The target is a DUF559 domain-containing protein from Rothia, possibly just one domain of it: MADLVNPLSESAGESLVVYFLDEFGFPPCQQQVWVEGGGRRYRPDFMWPECMIILEFDGNIKYAGSNREQVFGQQNEREAWLRGRGYNVVRTNWHEVIYRPQLLAEKLKRAFASAGVYL

The starting binder is a 122-residue nanobody: QVQLVESGGGLVQAGGSLRLSCAASGRTFSIIAMGWFRQAPGKERDIVAAIDLPFDNTYYADSVKGRFTISRDNAKNTVYLQMNSLKPEDTAVYYCNAFVLDLVTGKFKHSWGQGTQVTVSS

Predicted starting complex, target first:
């Protein structure tokens, strides 16, 4: 039995988020969907397009290495672009999903409520 | 089933150091993350530090950043909390936590140690 399981890689982290969404009773989300416009495109981690909600999972190697400011700036620019296209963007990370899932659930419920969906 | 055995607590003067250890054992699980929580009298149990085992990403509560370091032994399912520059407000029962995937049920769950007392005198 391998000691190293890669459960918090990008794909494994997505599996953890899907498990969380199901356990907390959120509507099914879409993955692998592109947002396009203005000569740009981006694929959010999780979407509810009918509600204009995006949920982004920050990866395990956030701000690693010497490019920390550039990576942080790209995330903020991307989020601003998505918000400019009308999306409500909620962000999360590995330790929020694992240790503070109720806080994440409250953030996401507020996003749904802003779209007129009361969970 | 995962079992967690903590050690390293005790009494120390303010400004001192302690090192906590937590060894995980058992079968039929995959450890996703390990961490330390603490509970002071009359307060809720609160996260202190955690480490994701595959990639060693770390998390620290703001109150301990720069003073505490979480680490692990790559050859063992053991995590450590090095606590430096201890303050009286660090006095609490410290609990080891493992977040695991139960390979029999396919469910994620938290498992807890028994706790170890850390007392920092002024």
């Amino acid at each position: 039995m391998a000691d190293l399981v890669n459960p918090l890689s990008e794909s494994a982290g997505e599996s953890l988020v899907v498990y969380f969404l199901d356990e907390f009773g959120f509507p099914p989300c879409q993955q692998q969907v592109w947002v396009e416009g203005g000569g740009r495109r981006y694929r959010p981690d999780f979407m509810w397009p009918e509600c204009m909600i995006i949920l982004e999972f920050d990866g395990n190697i956030k701000y690693a290495g010497s490019n920390r400011e550039q990576v942080f700036g790209q995330q903020n620019e991307r989020e601003a672009w998505l918000r400019g296209r009308g999306y409500n963007v909620v962000r999360t990370n590995w330790h929020e999903v694992i240790y503070r899932p109720q806080l994440l659930a409250e953030k996401l419920k507020r996003a749904f409520a802003s779209a007129g969906v009361y969970l | 089933q995962v079992q967690l055995v903590e050690s390293g607590g005790g009494l120390v003067q303010a400004g001192g150091s302690l090192r906590l250890s937590c060894a995980a054992s058992g079968r039929t699980f995959s450890i996703i993350a390990m961490g330390w929580f603490r509970q002071a009298p009359g307060k809720e149990r609160d996260i202190v530090a955690a480490i994701d085992l595959p990639f060693d990403n770390t998390y620290y509560a703001d109150s301990v950043k720069g003073r505490f370091t979480i680490s692990r032994d790559n050859a063992k399912n053991t995590v450590y909390l090095q606590m430096n520059s201890l303050k009286p407000e660090d006095t609490a029962v410290y609990y080891c936590n493992a977040f695991v995937l139960d390979l029999v049920t396919g469910k994620f769950k938290h498992s807890w140690g028994q706790g170890t007392q850390v007392t920092v005198s002024s």

The site brings together the target's helix around L16 and Y19, the loop before it carrying P7 and L8, and a second helical patch of W94, H95, I98 and Y99, followed by R100. The nanobody meets it with all three CDR loops and part of its framework. Numbering runs sequentially along each chain, without an antibody scheme.

Every structure and effect here comes from computer prediction, and no binding was measured. Each design makes one or two swaps in the parent sequence, meaning the best binder so far.

What does G106H do in the binder's CDR3?

Result: The design scores level with the parent sequence. The glycine only grazes the target's Y19, and the histidine finds no lasting partner. Its ring could pack or hydrogen bond, but here it does neither consistently.

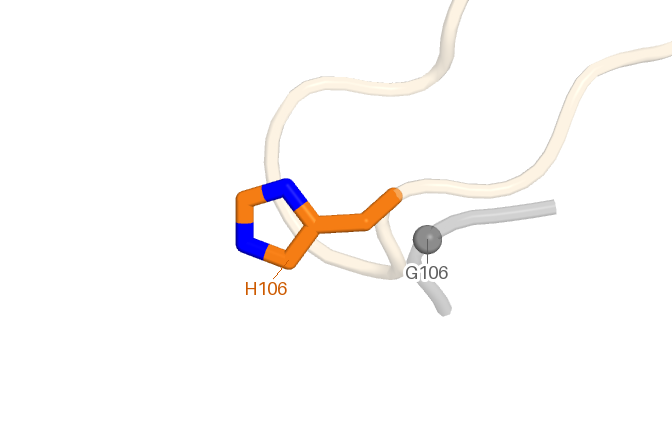
G106H, with no target residue near enough to draw; close-ups show old side chains in gray, new ones in orange and target residues in blue. These views use one predicted model apiece and draw its polar contacts as dashes; the text follows the consensus of the predictions, so the two can differ.

How does D52Y fare in CDR2?

Result: The ranking is essentially unchanged. The aspartate lies against the target's L8 and W94, whereas the larger tyrosine reaches I61, H95, I98 and Y99 and hydrogen bonds to H95. The binder's I32 picks up target W94 and its K107 picks up Y19, but its A50, N57 and Y59 all lose W94. The gains and losses may simply cancel.

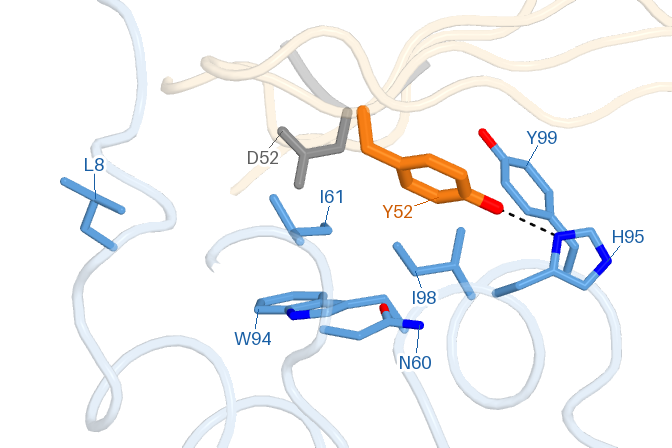
D52Y with target residues L8, N60, I61, W94, H95, I98 and Y99.

What about F55H in CDR2 together with K107G in CDR3?

Result: This pair also ranks alongside the parent sequence. The more polar histidine gives up the phenylalanine's packing on target L8 and N60, while position 107 remains at the fringe of the interface. The target's R100 trades a hydrogen bond with binder Y59 for a salt bridge with binder D46. Either these contacts matter little or their changes offset each other.

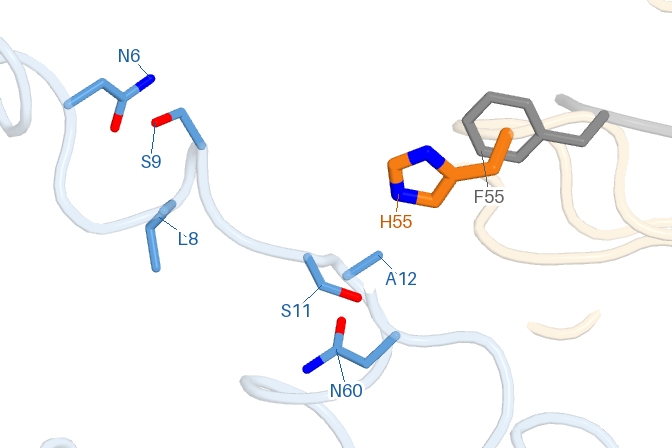
F55H with target residues N6, L8, S9, S11, A12 and N60.

What happens with F99L in CDR3?

Result: It scores far below the parent sequence. The binder's F99 rests on the target's L16 and I98, linking the two helical patches, and with leucine the complex can no longer be placed reliably. Leucine is still hydrophobic, so the reach and flat face of the ring are probably what is missed.

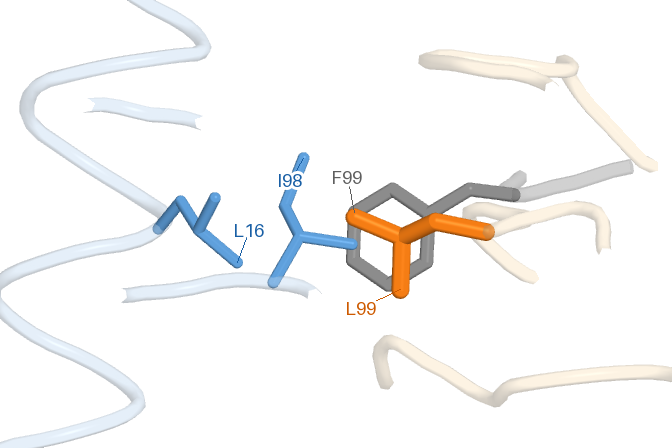
F99L with target residues L16 and I98.

How does H110N, further along CDR3, compare?

Result: Predicted affinity falls sharply. The histidine hydrogen bonds to the backbone of target I98 while packing against I98 and Y99, and the asparagine variant has no dependable binding pose. Asparagine can donate a hydrogen bond too, but it likely cannot match the ring's geometry and packing.

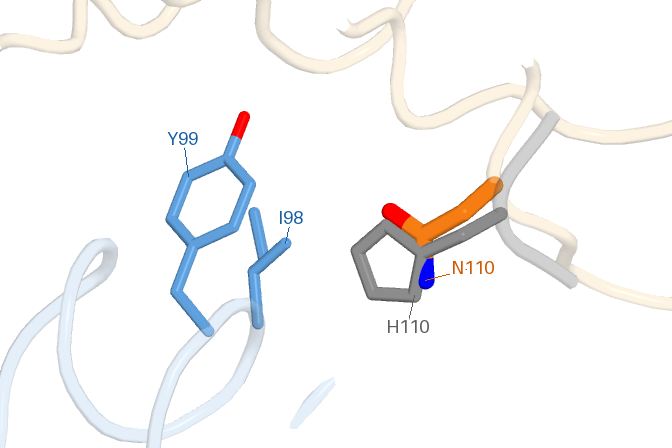
H110N with target residues I98 and Y99.

What comes of combining A33Y in CDR1 with F99K in CDR3?

Result: The design ranks much worse, and its position on the target becomes uncertain. The binder's A33 sits just within reach of target W94, I98 and Y99, where a tyrosine may not fit. Lysine puts a charge where the ring of binder F99 met the greasy L16 and I98 of the target. Either swap could be responsible.

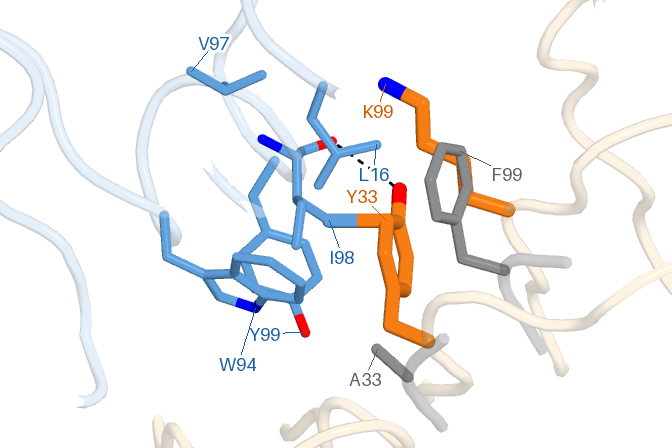
F99K and A33Y with target residues L16, W94, V97, I98 and Y99.

What is the effect of D52E in CDR2?

Result: It outperforms the parent sequence in silico and takes its place. Glutamate has the same charge with one more carbon, and it stays on the target's W94 while letting go of L8. Binder D46 forms the salt bridge to target R100, and the hydrogen bond from binder Y59 goes. That same trade brought no gain with F55H and K107G, so the contacts do not clearly explain the improvement.

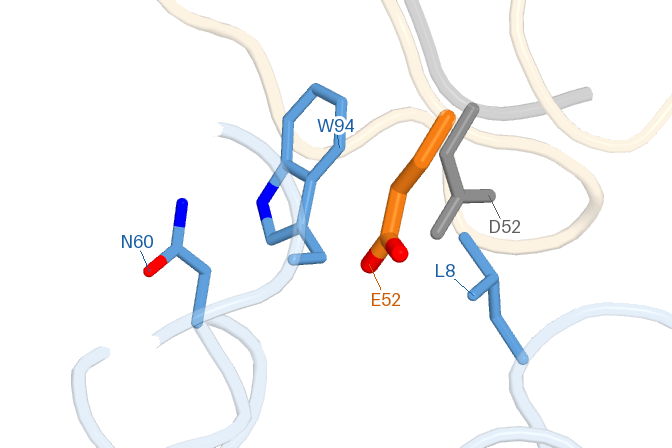
D52E with target residues L8, N60 and W94.

With E52 in place, how do E52T and Y59T in CDR2 perform together?

Result: The pair scores below the parent sequence. Threonine 52 still packs on the target's W94, and threonine 59 keeps W94 and H95 while adding a hydrogen bond to H95. Binder K107 also settles against target Y19. A small threonine may cover this aromatic patch less well than tyrosine did, but the loss cannot be assigned to either swap.

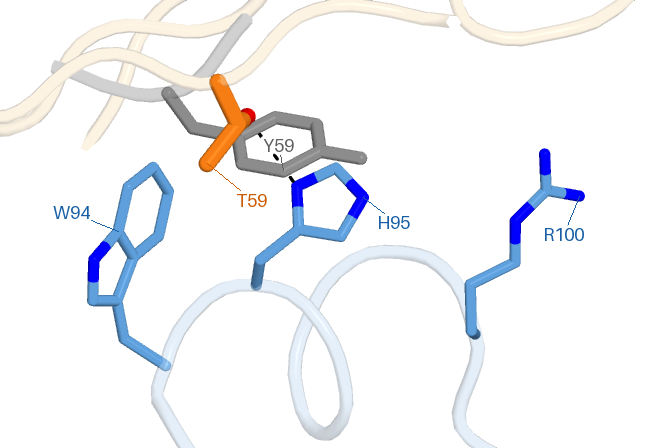
Y59T with target residues W94, H95 and R100.

What does A33L do in CDR1?

Result: It underperforms by a wide margin in silico. Alanine lightly brushes the target's W94, I98 and Y99, and leucine leaves the binder without a convincing pose. The chemistry suits those hydrophobic neighbours, so lack of room is the likelier problem.

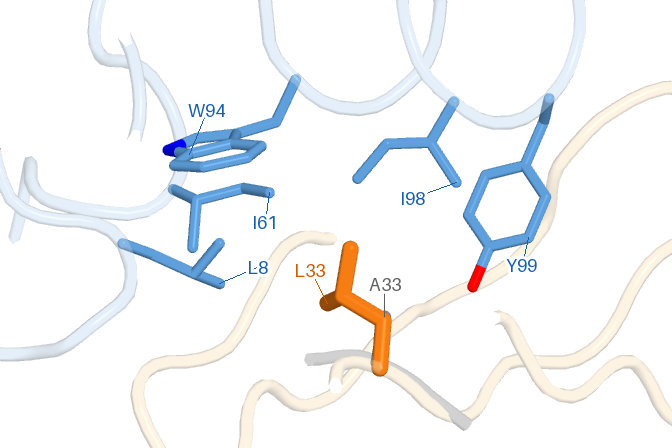
A33L with target residues L8, I61, W94, I98 and Y99.

How does F99W fare in CDR3?

Result: The design ranks worse. Tryptophan retains the packing on target L16 and I98 and extends to Y19. Unlike the leucine variant, it holds a pose, which fits a preference for an aromatic ring, though the larger ring may sit less comfortably between the helices.

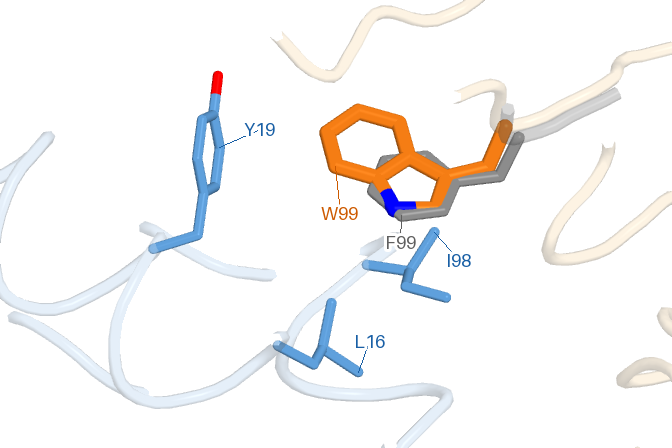
F99W with target residues L16, Y19 and I98.

What does A33Y in CDR1 do on its own?

Result: It scores far below the parent sequence. Once again, replacing the small alanine beside target W94, I98 and Y99 leaves no trustworthy pose. Both aliphatic and aromatic replacements behave this way, which points to crowding. This swap alone could account for the earlier drop when it was paired with F99K.

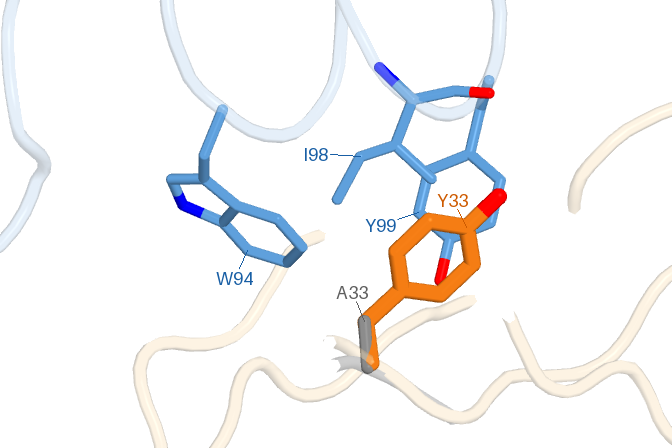
A33Y, with the variant laid onto the earlier design's pose, beside target residues W94, I98 and Y99.

What happens with F108G in CDR3?

Result: The swap is expected to enhance affinity, and the design becomes the parent sequence. The phenylalanine packed on target L16 and Y19, while glycine only skims Y19. Elsewhere, binder I32 gains target I98, A33 gains W94 and F55 gains V5. Removing the ring, or making the loop more flexible, may let the rest of the nanobody seat better.

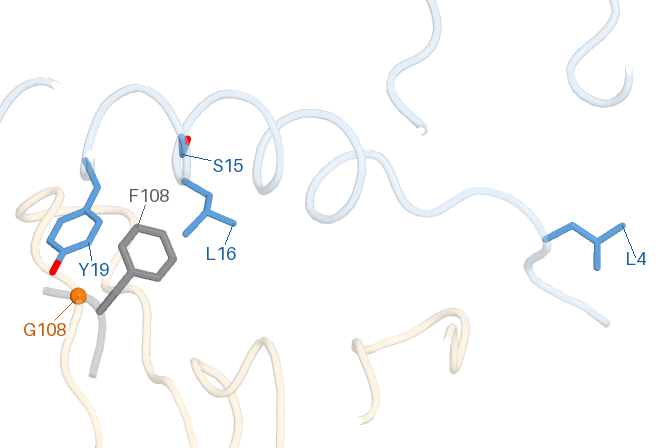
F108G with target residues L4, S15, L16 and Y19.

Building on G108, how does I32F in CDR1 compare?

Result: It ranks worse than the parent sequence. Isoleucine touches the target's I98, and phenylalanine adds S9, G13 and W94, but the binder shifts. Its E52 gains a hydrogen bond to the backbone of target H95, its L53 meets L4 and its L101 meets A12. Meanwhile, binder A33 and A50 lose target W94, and F55 loses V5. The ring seems to make its own room at the expense of the overall fit.

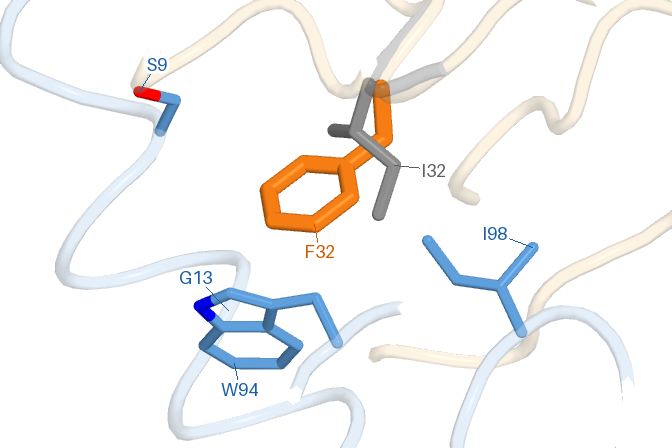
I32F, with the old binder laid onto the new pose, beside target residues S9, G13, W94 and I98.

What about E52T in CDR2 together with G106H in CDR3?

Result: This design scores above the parent sequence and replaces it. Threonine keeps the target's W94, adds L8 and hydrogen bonds to the backbone of P7. Histidine, where glycine only grazed target Y19, packs on S15 and V18 and hydrogen bonds to S15. Binder F55 returns to target L8, and binder N57 packs on P7 and hydrogen bonds to W94, although binder A33 loses W94.

Both swaps appeared earlier without benefit, G106H alone and E52T with Y59T. The space left by F108G may matter now, but neither swap is tested alone on this background, so they share the credit.

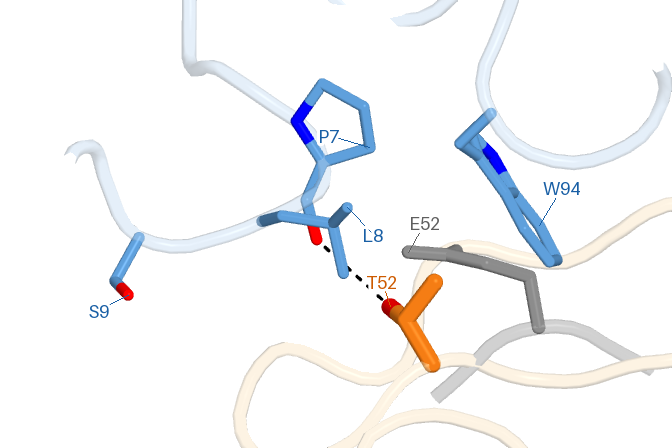
E52T with target residues P7, L8, S9 and W94.

With T52 and H106 carried forward, what does L101F do in CDR3?

Result: It is expected to reduce affinity greatly. Leucine and phenylalanine both pack on the target's S15, L16 and Y19, and the losses appear in CDR2. Binder T52 loses its hydrogen bond to target P7, N57 loses its packing there, and F55 leaves L8. The bulkier ring may lever the binder away from that loop.

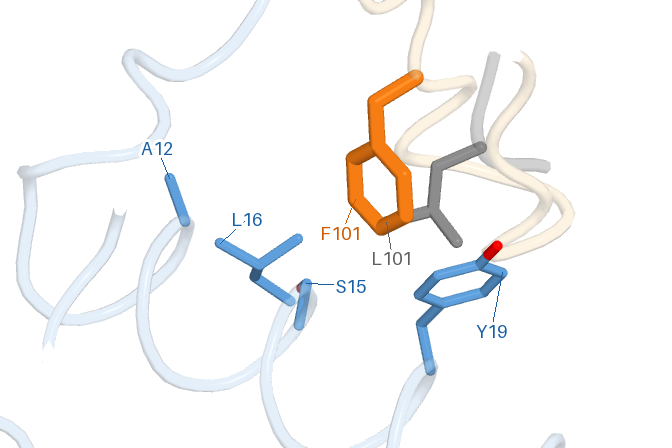
L101F with target residues A12, S15, L16 and Y19.

The best design overall carries D52T, G106H and F108G. It ranks far better than the starting nanobody, and its interface is predicted with confidence: QVQLVESGGGLVQAGGSLRLSCAASGRTFSIIAMGWFRQAPGKERDIVAAITLPFDNTYYADSVKGRFTISRDNAKNTVYLQMNSLKPEDTAVYYCNAFVLDLVTHKGKHSWGQGTQVTVSS

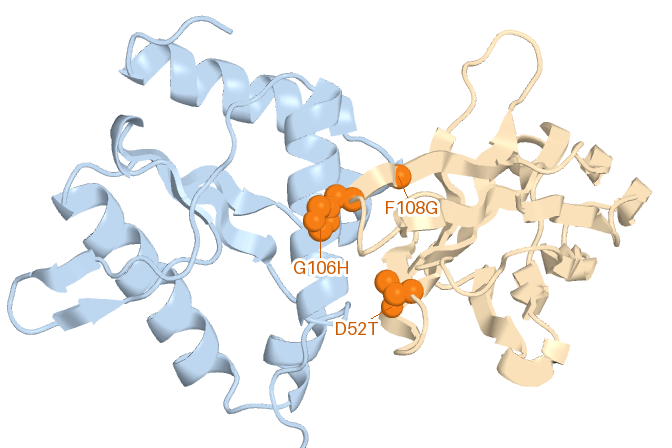
The final complex, with the target in pale blue, the binder in pale orange and side chains that differ from the start as orange spheres.

For this target, the predictions favor a closely fitted hydrophobic core with hydrogen bonds around it. In CDR3, they favor phenylalanine at binder position 99, spanning target L16, Y19 and I98, and leucine at 101 against the S15 helix. Histidine at binder position 110 supplies both packing and a backbone hydrogen bond at target I98. Glycine suits position 108, and histidine at 106 does well in combination with threonine at 52.

In CDR2, that small polar threonine joins F55 and N57 along the target's P7 and L8 loop, while binder A50 and Y59 cover target W94. The framework's F37 and I47 rest on target Y99, and its D46 pairs with R100, though no design tests these three directly.

The predictions argue against extra bulk at binder positions 32, 33 and 101, and against replacing F99 or H110. A swap that touches more of the target often fares no better here, so each is best judged by how well the whole interface holds together.